# Reading a nanobody interface, change by change

The target is a cupin type-2 domain-containing protein from an Acidobacteriota bacterium, and the binder is a nanobody. Every structure and outcome here comes from computation, and no affinity has been measured.

Target sequence: MSAARLERWDPKDGPPTEKRMMGLMEAEGYEVAVYAYREGTAFPPHEHSQAKCDGVLEGVLRITVGSESWDLGAGDRLYLPAGARHSAQVVGAKTVVSLDGTRW

Starting nanobody: QVQLVESGGALVQPGGSLRLSCAASGFTVGDYPSRWYRQAPGKEREWVAGMLISPRNTSYEDSVKGRFTISRDDARNTVYLQMNSLKPEDTAVYYCNVILGGNYWGQGTQVTVSS

Residues are numbered sequentially along each chain, without an antibody numbering scheme.

The starting design sits across target strands and a neighbouring helix. In its CDR1 loop, Asp31 and Tyr32 meet target Arg38, Pro33 rests on Ala36 and Val97, and Arg35 pairs with Glu18. CDR2 lies along target Leu57 and Glu58, while Ile99 of CDR3 covers Val34 and Tyr35. Framework residues Trp47, Tyr60 and Asp62 gather around target Lys19.

Each step changes the nanobody and is judged against the best design so far.

## Step 1: Asp31→Arg, Tyr32→Phe, Leu52→Trp

Asp31 forms a salt bridge with target Arg38, Tyr32 leans on that arginine, and Leu52 touches target Leu57 and Glu58. Which way do these changes shift affinity?

Result: Downward; predicted affinity drops sharply, and no reliable pose emerges. Arginine facing arginine may repel, though any of the three changes could be responsible.

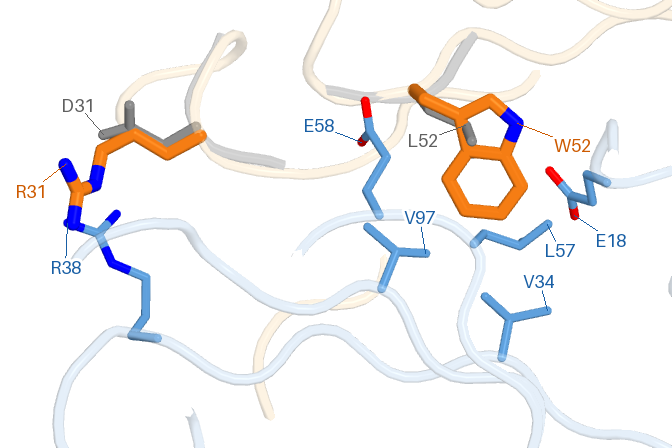
Leu52→Trp and Asp31→Arg overlaid on the earlier pose near target Arg38, Leu57 and Glu58, with old side chains gray, new ones orange and target residues blue. Here and below, any dashes link polar atoms that lie close in one sampled model; the text goes by what most predictions agree on, which may be fewer bonds.

## Step 2: Asp31→Trp, Tyr32→Asp, Ile53→Lys

Asp31 and Tyr32 flank target Arg38. Ile53, in CDR2, contacts target Thr95 and Val97, and its backbone hydrogen-bonds to Glu58. Would this variant bind more strongly?

Result: No, it is expected to weaken greatly, with no dependable placement. Burying lysine's charge where isoleucine sat is one possible cost.

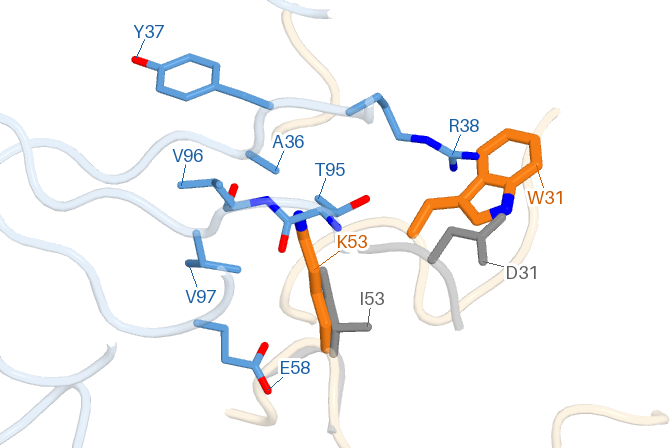
Ile53→Lys and Asp31→Trp overlaid on the earlier pose near target Arg38, Glu58 and Thr95.

## Step 3: Asp31→Gln, Ile53→Thr, Leu100→Ile

Asp31 pairs with target Arg38, Ile53 spans Glu58, Thr95 and Val97, and Leu100 in CDR3 has no consistent contact. Does binding drop?

Result: No, predicted binding climbs, and all three changes carry forward. Thr53 gives up Val97 but adds a hydrogen bond to Glu58, plausibly through its hydroxyl. Gln31 trades the salt bridge for a backbone hydrogen bond to Thr95, and Ile100 stays uninvolved. No single change can claim the gain.

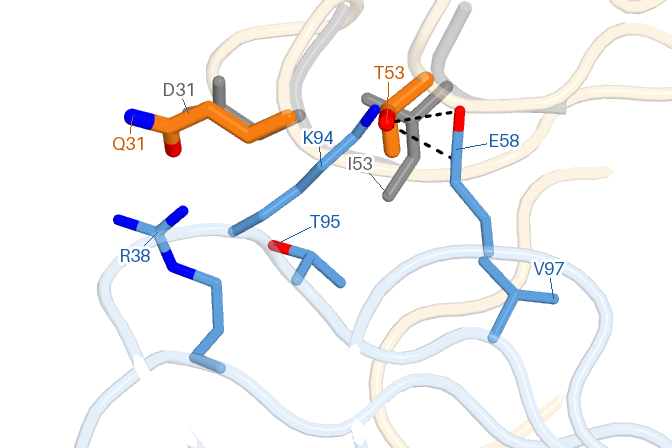
Ile53→Thr and Asp31→Gln near target Arg38, Glu58 and Thr95.

## Step 4: Thr53→Ser

Thr53 hydrogen-bonds to target Glu58 and nestles against Thr95. Is serine a keep, a cut, or indifferent?

Result: Cut; modelled binding worsens. Serine preserves the hydrogen bonding but loses touch with Thr95, suggesting that threonine's methyl group provides useful packing.

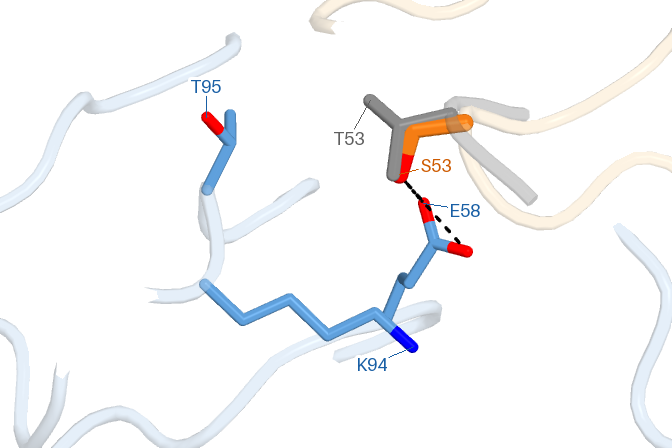
Thr53→Ser beside target Glu58, Lys94 and Thr95.

## Step 5: Ile99→Phe, Gly101→Ala

In CDR3, Ile99 covers target Val34 and Tyr35, while Gly101 grazes Tyr35 and Ala36. Which way does affinity move?

Result: Downward; computed affinity falls steeply, and the pose is uncertain. Both changes add bulk, which may crowd the target strand.

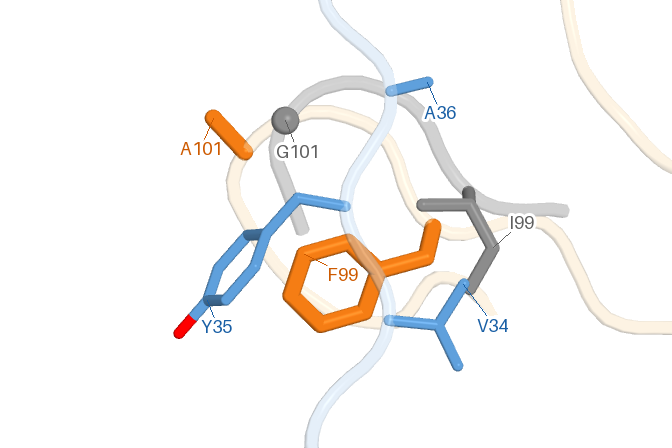
Ile99→Phe and Gly101→Ala overlaid on the earlier pose near target Val34, Tyr35 and Ala36.

## Step 6: Pro33→Phe, Asn57→Ile, Gly101→Asp

Pro33 rests on target Ala36 and Val97. Asn57, in CDR2, brushes target Leu57, and Gly101 skims Tyr35 and Ala36. Would these changes strengthen binding?

Result: No, predicted binding weakens severely, without a trustworthy pose. Phenylalanine may not fit proline's compact seat, but its effect is not isolated.

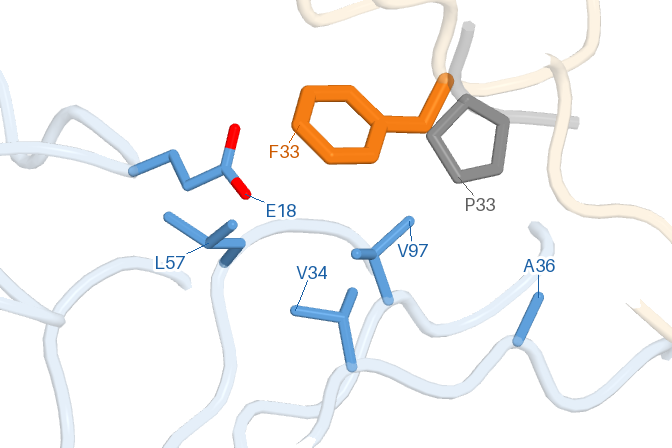
Pro33→Phe near target Val34, Ala36 and Val97.

## Step 7: Tyr32→Phe, Leu52→Ile, Ile99→Met

Tyr32 lies against target Arg38, Leu52 against Leu57 and Glu58, and Ile99 against Val34 and Tyr35. Does binding drop?

Result: Yes, it is predicted to drop heavily, and no clear pose remains. Each change is chemically mild, so exact shape, or tyrosine's hydroxyl, may matter.

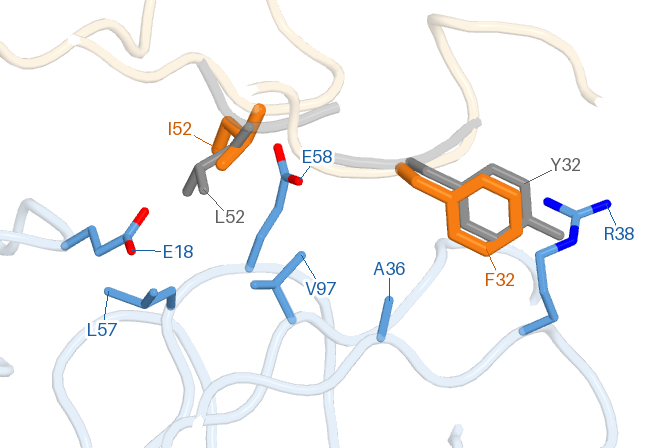
Leu52→Ile and Tyr32→Phe overlaid on the earlier pose near target Arg38, Leu57 and Glu58.

## Step 8: Pro33→Tyr, Leu52→Phe

Pro33 meets target Ala36 and Val97, and Leu52 meets Leu57 and Glu58. Are aromatic rings here a keep, a cut, or indifferent?

Result: Cut; expected binding is far worse, with no settled placement. Either ring could be too large for this surface.

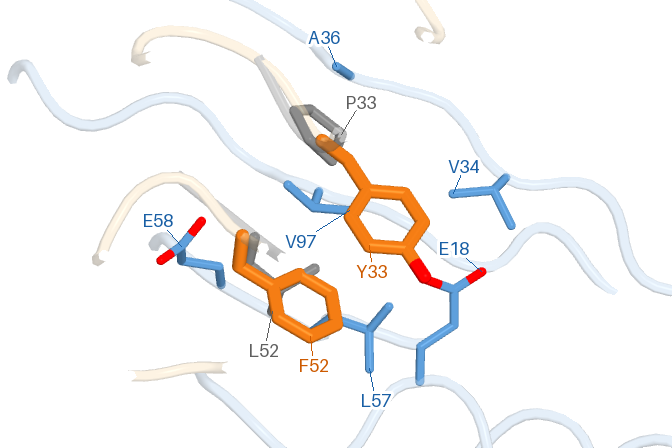
Leu52→Phe and Pro33→Tyr overlaid on the earlier pose near target Ala36, Leu57 and Val97.

## Step 9: Gly101→Asp

Gly101 makes only glancing contact with target Tyr35 and Ala36. Which way does aspartate alone shift affinity?

Result: Upward; predicted affinity rises, and Asp101 carries forward. It makes no lasting target contact, but nanobody Gln31 gains a hydrogen bond to target Arg38, so the benefit may be indirect. Step 6's loss therefore probably came from its other changes.

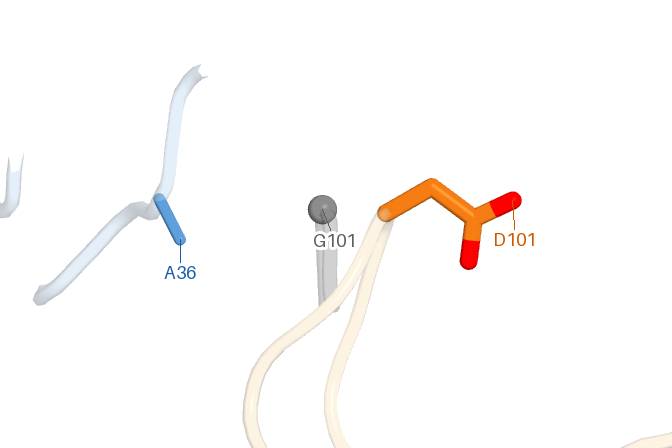
Gly101→Asp near target Ala36.

## Step 10: Arg35→Thr, Ile100→Tyr

In the best design so far, Arg35 only brushes target Glu18 and Val34, and Ile100 grazes Ala36. Would this pair strengthen binding?

Result: No, modelled binding becomes much weaker, and the pose is unreliable. Such light contacts explain little, though losing a positive charge near Glu18 could contribute.

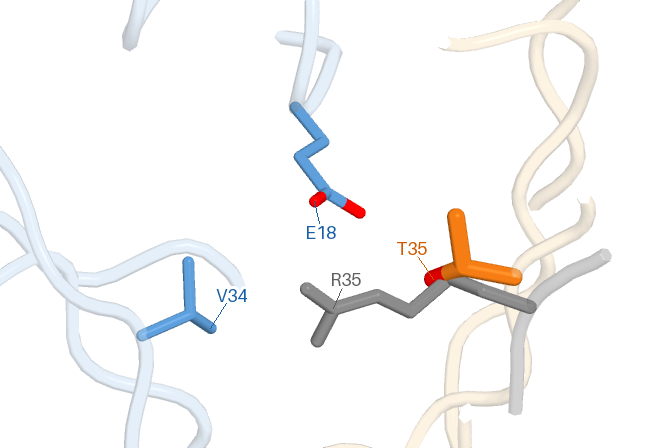
Arg35→Thr near target Glu18 and Val34.

## Step 11: Tyr32→Asp

Tyr32 now both lies against target Arg38 and hydrogen-bonds to it. With aspartate there, does binding drop?

Result: Yes, computed binding plunges, leaving no convincing pose. Although aspartate complements arginine's charge, this position seems to need a broad surface for the arginine to rest on.

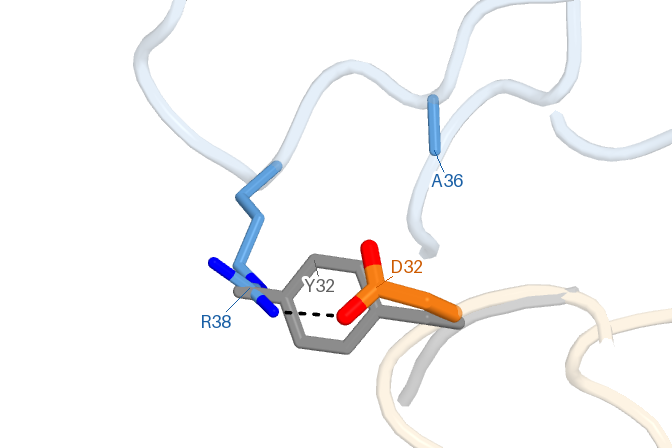
Tyr32→Asp near target Ala36 and Arg38.

## Step 12: Leu52→Asn, Thr53→Lys

Leu52 contacts target Leu57 and Glu58, while Thr53 hydrogen-bonds to Glu58 and touches Thr95. Keep, cut, or indifferent?

Result: Cut; predicted binding worsens markedly, and placement is uncertain. Asparagine removes a hydrophobic surface, and lysine may be too long to suit Glu58 despite its charge.

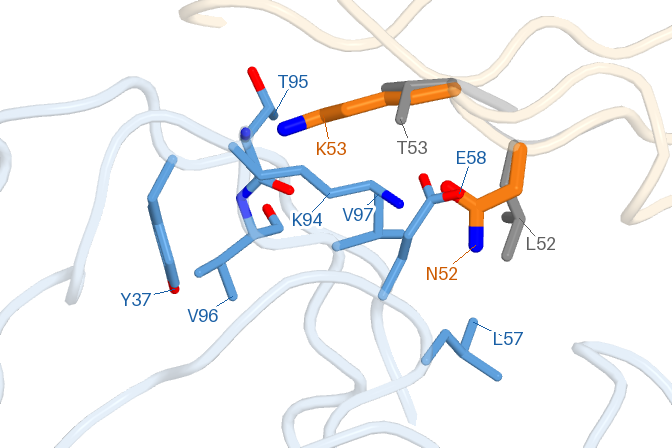
Leu52→Asn and Thr53→Lys overlaid on the earlier pose near target Leu57, Glu58 and Thr95.

## Step 13: Gln31→Tyr, Leu52→Asn, Thr53→Gln

Gln31 hydrogen-bonds to target Arg38 and, by a backbone bond, to Thr95. Leu52 and Thr53 cover target Leu57, Glu58 and Thr95. Which way does affinity go?

Result: Downward; expected affinity falls a long way, with no firm pose. Asn52, shared with step 12, is a suspect, but is never tested alone.

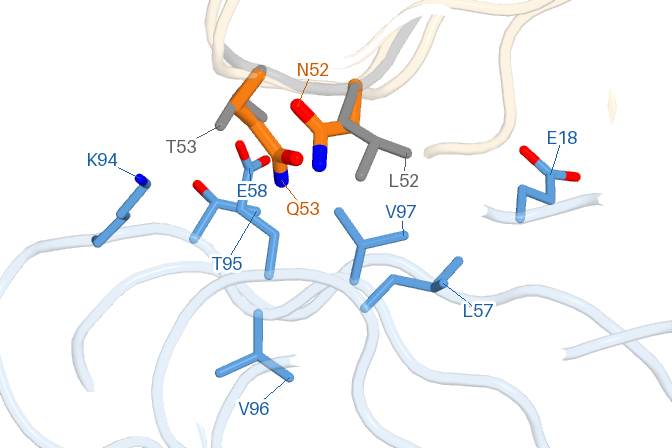
Leu52→Asn and Thr53→Gln overlaid on the earlier pose near target Leu57, Glu58 and Thr95.

## Step 14: Gln31→Asp, Tyr32→Trp

Gln31 and Tyr32 both hydrogen-bond to target Arg38, and Gln31 also links to Thr95. Would this variant bind more strongly?

Result: Yes, it is predicted to bind more strongly, and both changes carry forward. Asp31 restores the original salt bridge with Arg38 while keeping the backbone bond to Thr95. Trp32 loses tyrosine's hydrogen bond but spreads across Ala36, Arg38 and Thr95. Charge pairing and wider packing may both help.

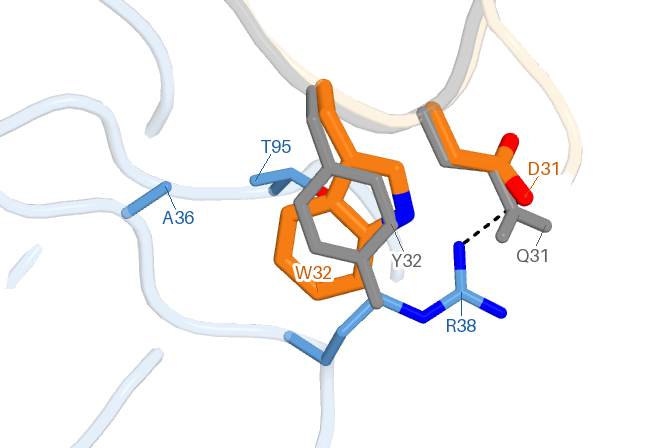
Tyr32→Trp and Gln31→Asp beside target Ala36, Arg38 and Thr95.

## Step 15: Pro33→Tyr, Thr53→His, Ile99→Asp

Pro33 sits on target Ala36 and Val97, Thr53 on Glu58 and Thr95, and Ile99 on Val34 and Tyr35. Does binding drop?

Result: Yes, modelled binding drops steeply, and no credible pose appears. Larger rings in compact sites and a charge on a hydrophobic patch are all plausible causes.

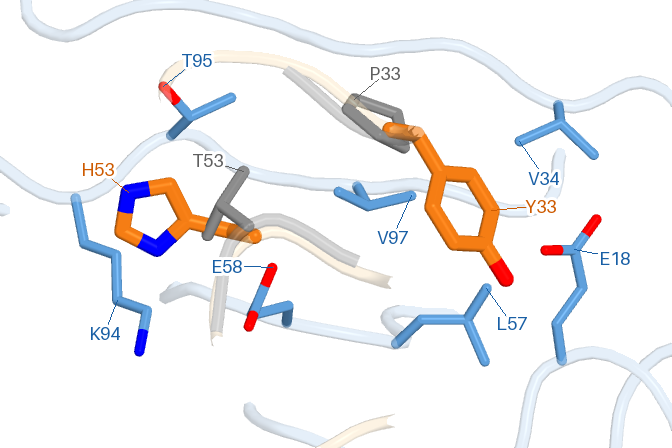
Pro33→Tyr and Thr53→His overlaid on the earlier pose near target Glu58, Thr95 and Val97.

## Step 16: Ser54→Asp

Ser54, in CDR2, makes a backbone hydrogen bond to target Glu58. Keep, cut, or indifferent?

Result: Indifferent; predicted binding is about flat, and serine stays. Asp54 brings a negative charge close to Glu58, yet the backbone bond survives, which suggests that the side chain is secondary here.

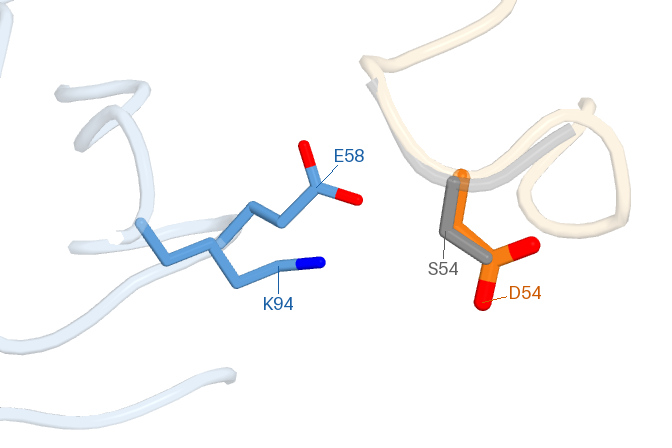
Ser54→Asp near target Glu58 and Lys94.

## Step 17: Asp31→Gly

Asp31 packs and pairs with target Arg38 and has a backbone hydrogen bond to Thr95. Which way does glycine shift affinity?

Result: Downward; computed affinity drops sharply. Gly31 loses Arg38 and only grazes Thr95, and nanobody Trp32 also slips off Thr95. A side chain here probably helps hold CDR1 in place.

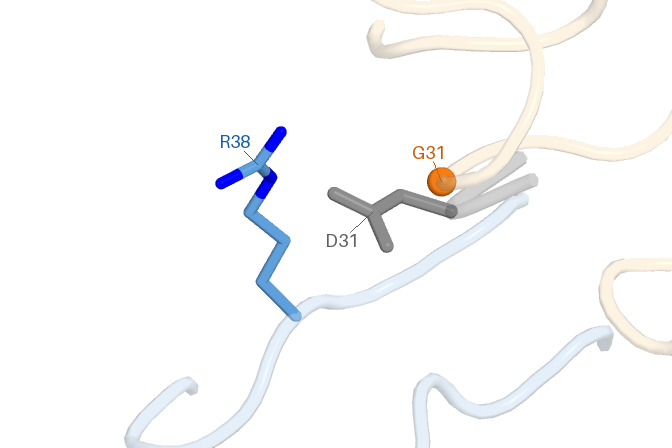
Asp31→Gly beside target Arg38.

## Step 18: Asn57→Lys, Thr58→Leu

In CDR2, Asn57 now hydrogen-bonds to target Glu58, and Thr58 lightly touches target Thr17. Would these changes strengthen binding?

Result: No, predicted binding is far weaker, and the nanobody adopts a different pose. Lys57 pairs with target Asp13 and touches Leu24, while Leu58 finds no steady partner. The new salt bridge apparently cannot make up for the lost arrangement.

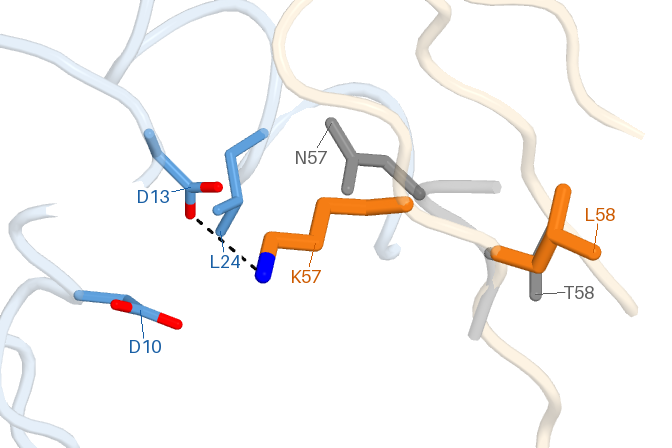
Asn57→Lys and Thr58→Leu, with the old binder overlaid on the new pose near target Asp10, Asp13 and Leu24.

## Step 19: Trp32→Tyr, Pro33→Gly, Arg35→Lys

Trp32 covers target Ala36, Arg38 and Thr95, Pro33 touches Ala36 and Val97, and Arg35 again forms a salt bridge with Glu18. Does binding drop?

Result: Yes, expected binding falls greatly, with no dependable pose. Smaller side chains and a more flexible backbone may together loosen CDR1.

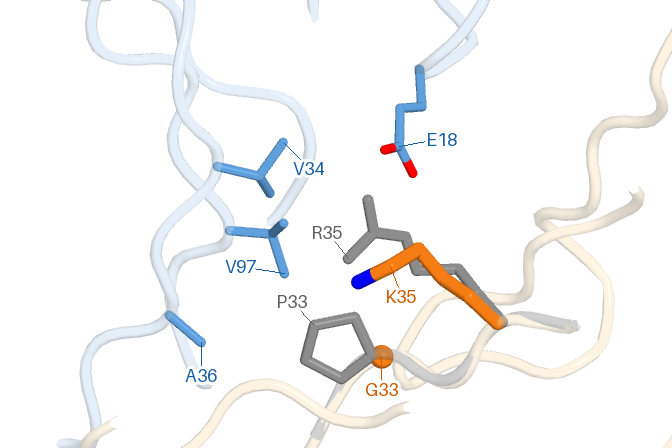
Arg35→Lys and Pro33→Gly overlaid on the earlier pose near target Glu18, Ala36 and Val97.

## The final design

The overall best comes from step 14: QVQLVESGGALVQPGGSLRLSCAASGFTVGDWPSRWYRQAPGKEREWVAGMLTSPRNTSYEDSVKGRFTISRDDARNTVYLQMNSLKPEDTAVYYCNVIIDGNYWGQGTQVTVSS

It differs from the start by Tyr32→Trp, Ile53→Thr, Leu100→Ile and Gly101→Asp, with position 31 back at aspartate. It is predicted to bind far better than the start, although confidence in its interface is only moderate.

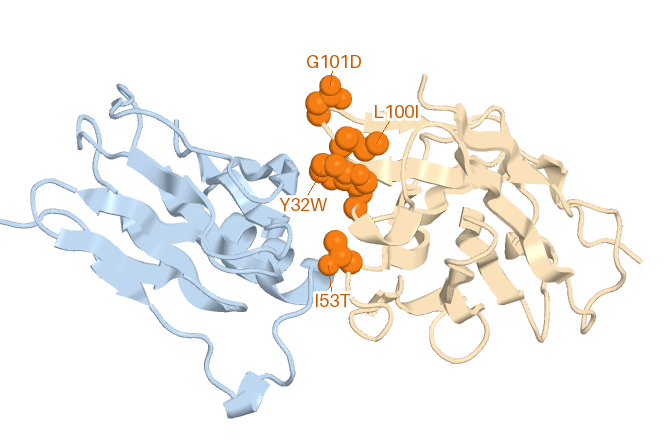
The whole final complex, with the target pale blue, the binder pale orange and side chains that differ from the start as orange spheres.

## What this target wants

Around target Arg38, the predictions favor aspartate at binder position 31 beside a large aromatic, tryptophan, at 32. At target Glu58 and Thr95, they favor threonine at 53, which combines hydrogen bonding with packing. They also favor aspartate over glycine at 101, for reasons its own contacts do not reveal, while position 54 accepts serine or aspartate.

The binder's Pro33, Leu52 and Ile99 provide nonpolar packing, Arg35 pairs with target Glu18, and Asn57 hydrogen-bonds to target Glu58. The predictions favor leaving these alone, though they are only ever changed in combinations. The framework contacts with target Lys19 persist but go untested.

The clearest changes to avoid, each predicted to hurt on its own, are glycine at 31, aspartate at 32 and serine at 53. More tentatively, avoid aromatic rings at 33 and 52, long or bulky side chains at 53, and a charge at 99.